Q: The target is the large ribosomal subunit protein bL28 from Cytomitobacter: MRICLVTGHRVQHGHNVSHANNKTKRLFLPNLHSKNVVSEIRKKEIKILISHRGERTMTKYGGFDQFLLNAKNRKLTVDAKEQKRKLQKYLKKQAKKA

The starting binder is an antibody Fv: VH: QVQLQQSGADLVRPGASVKLSCTASGFDFTKHLMHWVKQRPEQGLEWIGRIVPGDGDTKYAPKFQDKATLTADTSSNTAYLQLSSLTSEDTAVYYCGRGQILSSWGQGTTLTVSS VL: DIVMTQSQKLMSTSVGDRVSITCKASQILDYNLAWYQQKPGQSPKPLIYLIAMRATGVPDRFTGSGSGTDFTLTINNVQSDDLADYFCLQTNSYPFTFGAGTKLELK

The two are predicted to dock like this:
Amino acid sequence: MRICLVTGHRVQHGHNVSHANNKTKRLFLPNLHSKNVVSEIRKKEIKILISHRGERTMTKYGGFDQFLLNAKNRKLTVDAKEQKRKLQKYLKKQAKKA
Amino acid sequence: QVQLQQSGADLVRPGASVKLSCTASGFDFTKHLMHWVKQRPEQGLEWIGRIVPGDGDTKYAPKFQDKATLTADTSSNTAYLQLSSLTSEDTAVYYCGRGQILSSWGQGTTLTVSS
Amino acid sequence: DIVMTQSQKLMSTSVGDRVSITCKASQILDYNLAWYQQKPGQSPKPLIYLIAMRATGVPDRFTGSGSGTDFTLTINNVQSDDLADYFCLQTNSYPFTFGAGTKLELK
């Protein structure tokens, strides 16, 4: 299943398949694309699936890392929560070196 | 390299308006928040507000809500701070800054409001 | 508004000393606490972000620590070049707010 990492919006498949001769097509597909976002904290490029709305949301938070840290956890997708966990682990590791 | 080049020092009369500029280079201007900060020697640093240059979305500190207007021109990669109804309290150095954590700062613009 | 309090306005120290500058927030902060250095006539320079991450080019004798409402910038082996004002900033909630600053000077 293809899901925008930021917004959780997904492409619906099979809902429009009809057992009649009706030409039921997916009328609108979210424009999801793969993007390499940069985690400025981890200094790492991360490939994510994202919509244009997701990109604007990230920008309003101040970037990928800030979105992960500041968005409410219940609003994060499974993939975003995984990235947040990696980011928090990295931050804890860096704090021990201090 | 990330650069934020601010407009030069300005001397203005009370009651006037002024528009300070901050020209960005070395990054995608539409992908980063732009902030403005006021500094006076005895009052320290005060955050004025921020703009999202791509869509013009703004946030202001309450004390600047009626004083400051933030705009951005994506064709020139320039952020603007307009200050209205100037008084001596507006005499300060004004900085622009890039990103949620203000990781890059302009050199500052000194504004003097002279009666 | 989140109030950031730097109770130490002026600290005197000697080269080679260890100095701790404190900052208290009026509310619990997650990660969004930063430190800046400013010398006369210059714009602020980022030192530390996200409590403990050093900005690019910052020597490892600068360390950040803390959690919740209590945060500390520690300068080990103070150099004469470290004479400056030091500000904390919270970016957890709008409006962003700075501490009033701590001036570090040599004895």
């Amino acid at each position: 299943m293809r899901i925008c990492l930021v917004t959780g919006h997904r492409v619906q498949h099979g809902h429009n398949v009809s057992h009649a001769n009706n030409k039921t097509k997916r009328l609108f597909l979210p424009n999801l694309h793969s993007k390499n976002v940069v985690s400025e904290i981890r200094k790492k490029e991360i490939k994510i699936l994202i919509s244009h709305r997701g990109e604007r949301t990230m920008t309003k938070y101040g970037g990928f890392d800030q979105f992960l840290l500041n968005a409410k956890n219940r609003k994060l997708t499974v993939d975003a929560k995984e990235q947040k966990r990696k980011l928090q682990k990295y931050l804890k590791k860096q704090a021990k070196k201090a | 390299q990330v650069q934020l080049q601010q407009s030069g020092a300005d001397l203005v009369r009370p009651g006037a308006s002024v528009k300070l500029s901050c020209t960005a280079s070395g990054f995608d201007f539409t992908k980063h928040l732009m902030h403005w900060v006021k500094q006076r020697p005895e009052q320290g640093l005060e955050w004025i507000g921020r703009i999202v240059p791509g869509d013009g979305d703004t946030k202001y500190a309450p004390k600047f809500q009626d004083k400051a207007t933030l705009t951005a021109d994506t064709s020139s990669n320039t952020a603007y701070l307009q200050l209205s109804s100037l008084t001596s309290e507006d005499t300060a150095v004004y900085y622009c800054g890039r990103g949620q954590i203000l990781s890059s700062w302009g050199q500052g613009t000194t504004l003097t409001v002279s009666s | 508004d989140i109030v950031m309090t730097q109770s130490q306005k002026l600290m005197s120290t000697s080269v080679g000393d260890r100095v701790s500058i404190t900052c208290k927030a009026s509310q619990i902060l997650d990660y969004n606490l930063a430190w800046y250095q400013q010398k006369p006539g210059q714009s602020p320079k980022p030192l530390i972000y996200l409590i403990a991450m050093r900005a690019t080019g910052v020597p490892d004798r600068f360390t950040g620590s803390g959690s919740g409402t209590d945060f500390t910038l520690t300068i080990n082996n103070v150099q004469s070049d470290d004479l400056a004002d030091y500000f904390c900033l919270q970016t957890n909630s709008y409006p962003f707010t700075f501490g009033a600053g701590t001036k570090l000077e040599l004895k």

Where do they meet?

A: On a mostly helical surface. Numbering each chain sequentially, VH lies against target Lys60, Gly62 and Gln66 and forms a salt bridge with Glu55. VL covers the target's hydrophobic Ile41, Leu69 and Leu91, touches Gln88 and Gln94, and hydrogen-bonds to Asn70. All structures and outcomes here are computed predictions, untested by experiment.

Q: VL Tyr31 rests on target Leu69, Gln88 and Leu91, while framework VL Tyr49 grazes Ile41. What are Y31Q and Y49F together predicted to do to binding?

A: They are predicted to impair it, and the variant has no reliable pose. Glutamine may be a poor substitute for a ring lying on leucines, but the two changes can't be separated.

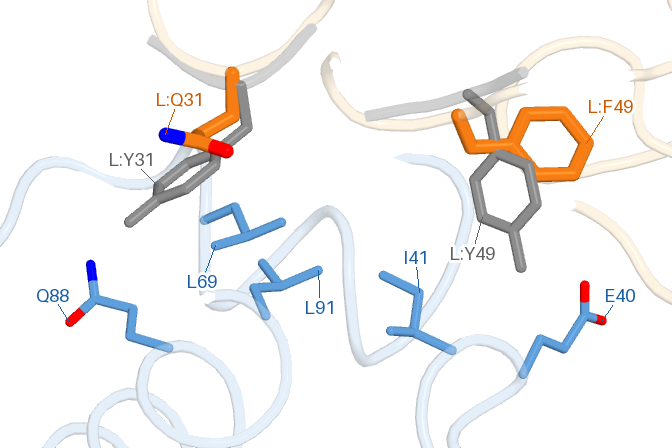
VL Y31Q and Y49F, with old side chains gray, new ones orange, and target Glu40, Ile41, Leu69, Gln88 and Leu91 blue. The close-ups each come from a single predicted structure, whose polar contacts are dashed; the text goes by what most predictions agree on, which may be fewer bonds.

Q: VH Val52 touches target Lys60. Does VH V52L, paired with VL Y31F at that same ring, give better predicted affinity?

A: No, predicted affinity is about equal, so the start remains the working design. VH Leu52 reaches target Thr59 as well as Lys60, and VL Phe31 trades Leu69 for Lys92. VH Lys31 and Leu33 lose their contacts, including the Glu55 salt bridge, so gains and losses may cancel.

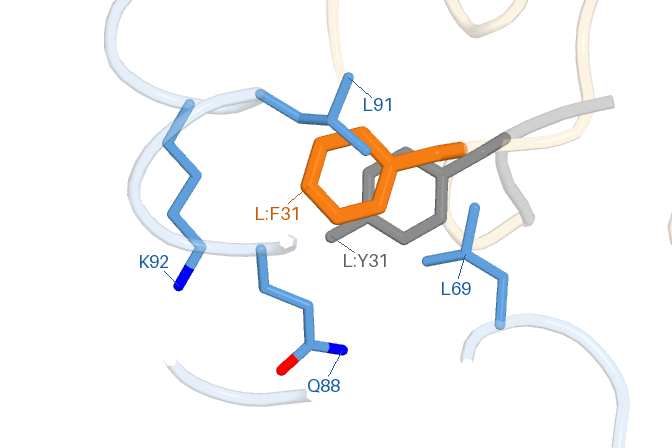
VL Y31F beside target Leu69, Gln88, Leu91 and Lys92.

Q: VL Asn32 makes the hydrogen bond to target Asn70, and VL Arg54 has no consistent contact. Do N32S and R54W improve modelled binding?

A: No, it is far worse in the model, with no dependable pose. Serine may be too short to reach Asn70, though the bulky tryptophan could also disturb its own loop.

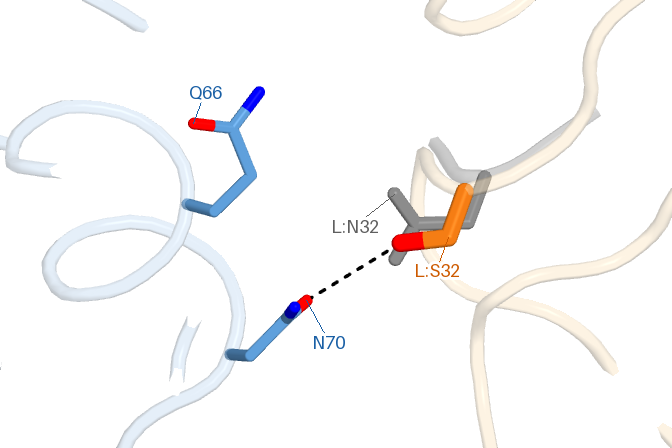
VL N32S with target Gln66 and Asn70.

Q: VH Thr30 brushes target Thr59, and VH Leu33 sits against Gly62. How does a variant with T30I and L33I compare with the working design?

A: It is predicted to bind more weakly, and its placement is uncertain. Isoleucine branches close to the backbone and might fit less well against Gly62, but losing the threonine hydroxyl could matter too.

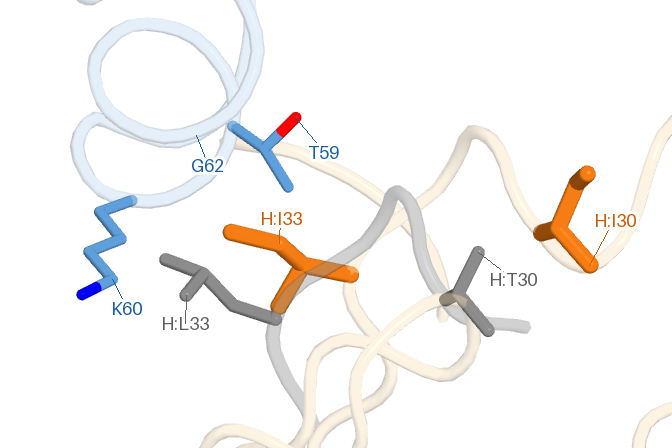
VH T30I and L33I near target Thr59, Lys60 and Gly62.

Q: Back at the bond to target Asn70 and the light touch on Ile41, would VL N32T with Y49F be a gain or a loss?

A: A large predicted loss, without a trustworthy pose. Threonine may be unable to reproduce the amide's hydrogen bond. Y49F is present in two weaker variants now, however, so it can't be assumed harmless.

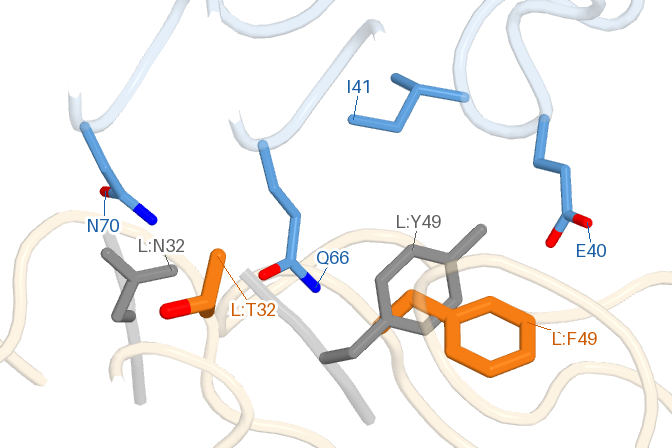
VL N32T and Y49F with target Glu40, Ile41, Gln66 and Asn70.

Q: Suppose I'm considering VL N32F alone, replacing that same partner of target Asn70. Should I expect better or worse binding?

A: Worse; predicted binding drops. VL Phe32 lies against target Leu69 and Asn70 without the hydrogen bond. Elsewhere, VL Tyr31 bonds to Gln88 and VL Met53 reaches Ile41, while VH Asp57 leaves Lys60 and VL Leu50 leaves Leu69. This single change suggests that packing can't replace asparagine's polar contact, consistent with the serine and threonine variants.

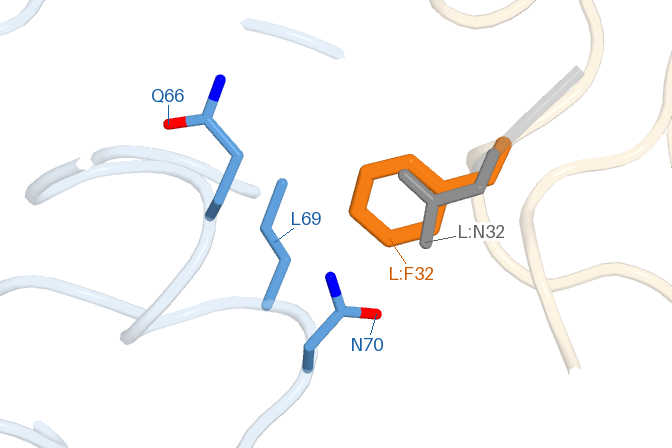
VL N32F beside target Gln66, Leu69 and Asn70.

Q: What does VH V52S do, at the valine touching target Lys60?

A: It impairs predicted binding and leaves the pose unresolved. Lysine has a long hydrocarbon stem below its charge, which a small polar serine probably covers less well than valine or leucine.

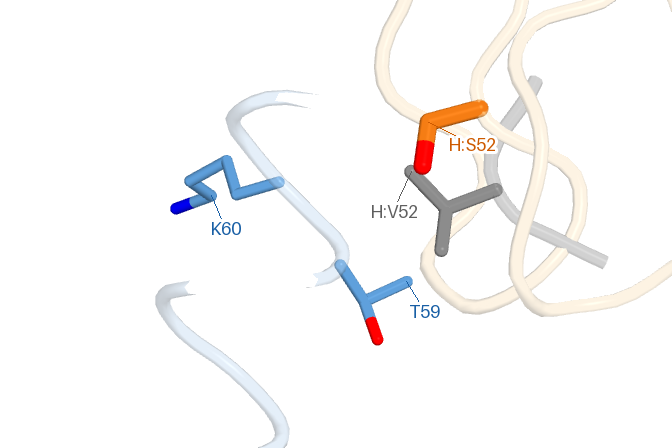
VH V52S with target Thr59 and Lys60.

Q: VH Asp55 only skims target Lys60, as VL Ala52 does Ala95. Do VH D55N and VL A52V raise predicted affinity?

A: No, predicted affinity is far poorer, and no reliable pose emerges. Such faint contacts don't explain the drop. Removing a negative charge near lysine or crowding the helix at Ala95 might contribute.

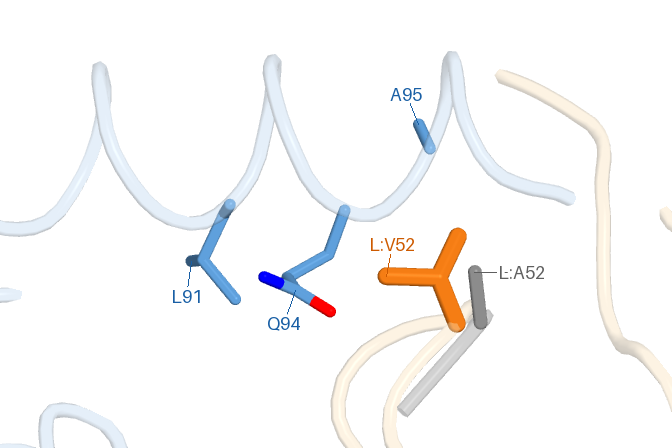
VL A52V near target Leu91, Gln94 and Ala95.

Q: Does VH L33K, at the leucine against target Gly62, help?

A: No, this variant is predicted to bind far worse, with no settled placement. Glycine offers mostly backbone to lie against, so lysine might be buried without a countercharge. The earlier isoleucine variant hints that shape could matter as well.

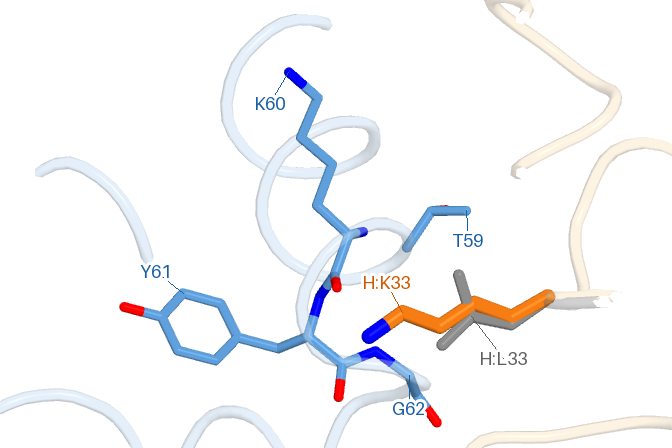
VH L33K, overlaid on the working design's pose, with target Thr59, Lys60, Tyr61 and Gly62.

Q: VH Lys31 pairs with target Glu55 but sits near the like-charged Lys35, and VH Asp57 touches Lys60. How does a variant with K31T and D57Y compare?

A: It is expected to bind much more weakly, so the working design is still the start. Its contacts can't be read reliably. Losing a salt bridge and an acid beside Lys60 may outweigh any relief from repulsion, though neither change is isolated.

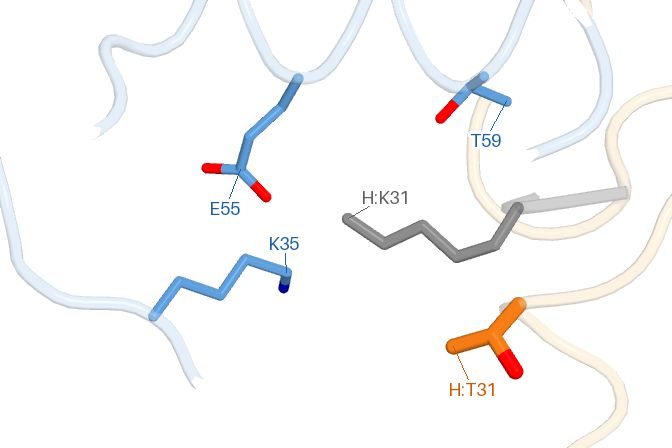
VH K31T with target Lys35, Glu55 and Thr59.

Q: VH Gly99 has no stable contact, and VL Tyr31 still lies on target Leu69, Gln88 and Leu91. Would VH G99K with VL Y31F be a gain or a loss?

A: A predicted gain, and both enter the working design. VH Lys99 forms a salt bridge with target Glu40, and VL Phe31 rests on Gln88, Leu91 and Lys92, although VH Lys31 loses its bridge to Glu55. The new charge pair is a plausible reason, but neither change appears alone, so the credit belongs to the combination.

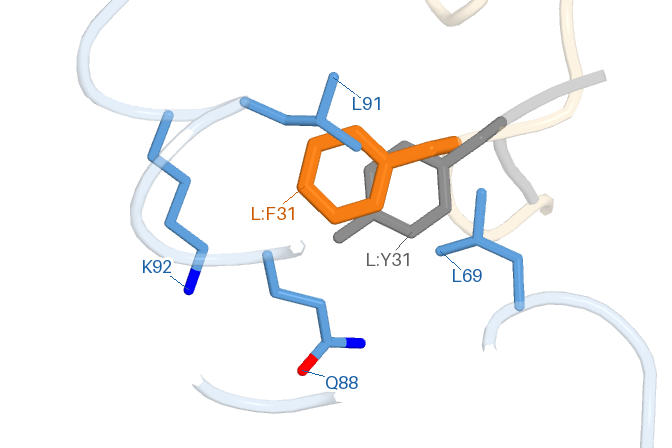
VL Y31F among target Leu69, Gln88, Leu91 and Lys92.

Q: VH Asp57 now both touches target Lys60 and forms a salt bridge with it. If I order D57F, should I expect better or worse binding?

A: Worse; computed binding falls. VH Phe57 still lies against Lys60 but can't pair with its charge. The acid seems to matter, which also fits the earlier variant containing D57Y.

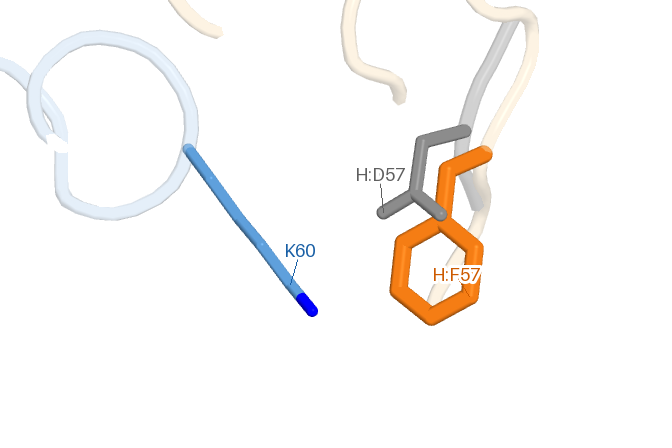
VH D57F beside target Lys60.

Q: VH Gln100 rests against target Gln66. What does Q100E do?

A: It impairs modelled binding. VH Glu100 keeps the Gln66 contact, but the bridge between VH Asp57 and target Lys60 disappears. Glutamate has nearly glutamine's shape, so the likely cause is its negative charge or its inability to donate a hydrogen bond.

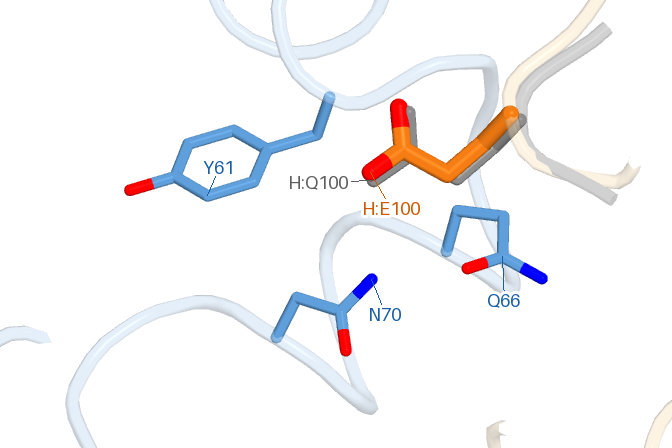
VH Q100E with target Tyr61, Gln66 and Asn70.

Q: VH Val52 still touches target Lys60, while VL Asn92 has no lasting contact. Do VH V52L and VL N92R give better predicted affinity?

A: Yes, predicted affinity is better, and both are carried forward. VH Leu52 spans target Thr59 and Lys60, VL Arg92 makes backbone hydrogen bonds with Asn70, and VL Asn32 gains one to the backbone of Leu69. Broader packing and added polar anchoring may both help; their shares are unknown.

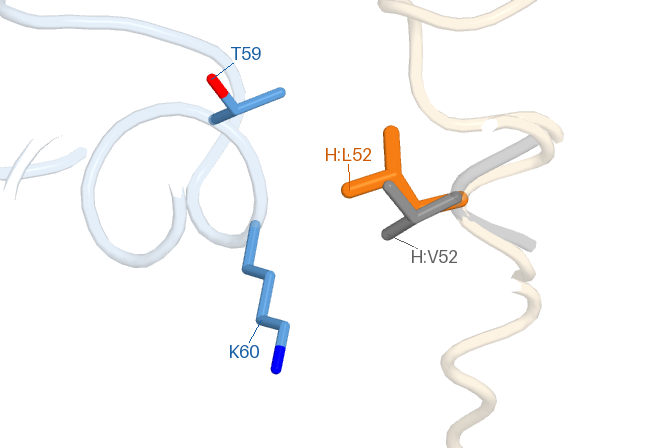
VH V52L beside target Thr59 and Lys60.

Q: Does VH Q100R, at the glutamine against target Gln66, improve things?

A: Yes, predicted binding goes up, and the change joins the working design. VH Arg100 hydrogen-bonds to the backbone of target Tyr61 and lies along Gln66 and Asn70. In exchange, VL Asp30 loses a salt bridge to Lys84 and a hydrogen bond to Gln88, and VL Asn32 loses its Leu69 bond. A long, positive hydrogen-bond donor apparently suits this spot, in keeping with glutamate's poorer result.

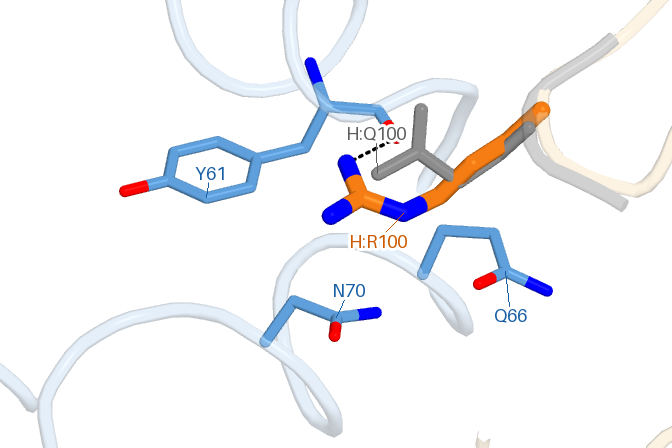
VH Q100R with target Tyr61, Gln66 and Asn70.

Q: VH Leu52 covers target Thr59 and Lys60, and VL Ala52 now sits against Ala95. How does VH L52S with VL A52F compare with the working design?

A: It is predicted to bind more weakly, so neither is kept. VH Ser52 merely grazes target Thr59, while VL Phe52 still contacts just Ala95. VH Leu33 picks up Lys60, and VL Phe31 loses Lys92. Lost packing would agree with V52S, though the added ring may also cost something.

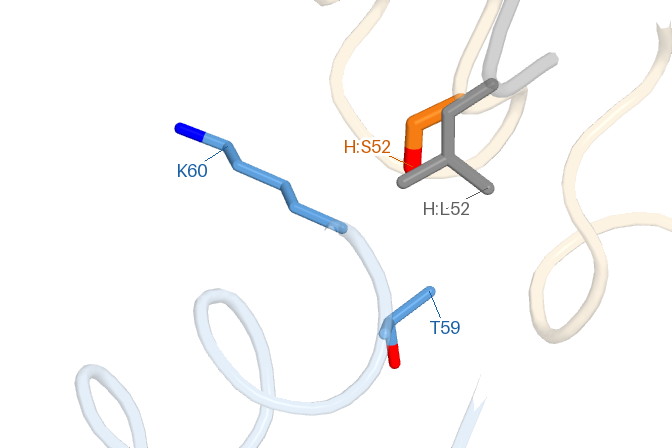
VH L52S near target Thr59 and Lys60.

Q: Which design is best overall?

A: The one carrying VH V52L, G99K and Q100R with VL Y31F and N92R. It is predicted to bind far better than the start, with a confidently modelled interface.

Its sequence is: VH: QVQLQQSGADLVRPGASVKLSCTASGFDFTKHLMHWVKQRPEQGLEWIGRILPGDGDTKYAPKFQDKATLTADTSSNTAYLQLSSLTSEDTAVYYCGRKRILSSWGQGTTLTVSS VL: DIVMTQSQKLMSTSVGDRVSITCKASQILDFNLAWYQQKPGQSPKPLIYLIAMRATGVPDRFTGSGSGTDFTLTINNVQSDDLADYFCLQTRSYPFTFGAGTKLELK

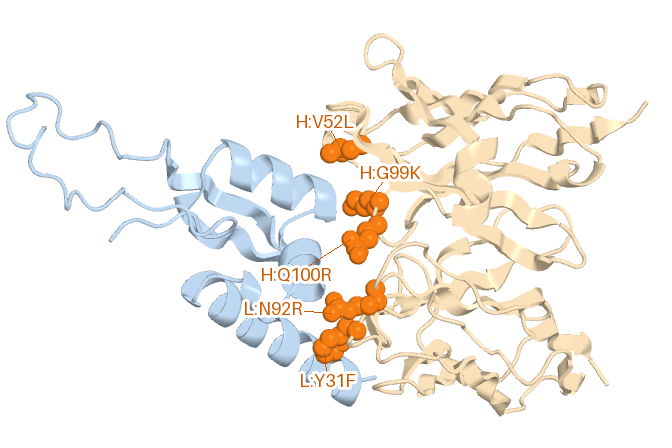
The whole final complex, with the target pale blue, the binder pale orange, and side chains that differ from the start as orange spheres.

Q: What does this target want from a binder?

A: In VH, the predictions favor locally matched charges: Lys99 opposite target Glu40, and the acids Asp55 and Asp57 opposite Arg56 and Lys60. They also favor an aliphatic side chain at VH 52 over Thr59 and Lys60, and arginine at VH 100 reaching the Tyr61 backbone.

In VL, they favor Asn32 and Arg92 as hydrogen-bond partners for target Asn70, alongside nonpolar packing: a ring at position 31 on Gln88, Leu91 and Lys92, Leu50 on Ile41, Leu69 and Leu91, Met53 on Leu91 and Gln94, and a small Ala52 on Ala95.

Single changes argue against lysine at VH 33, serine at VH 52, glutamate at VH 100, and phenylalanine at VH 57 or VL 32. Less certainly, since the evidence comes from paired changes, the predictions favor keeping VL Tyr49 and avoiding extra bulk at VL 52.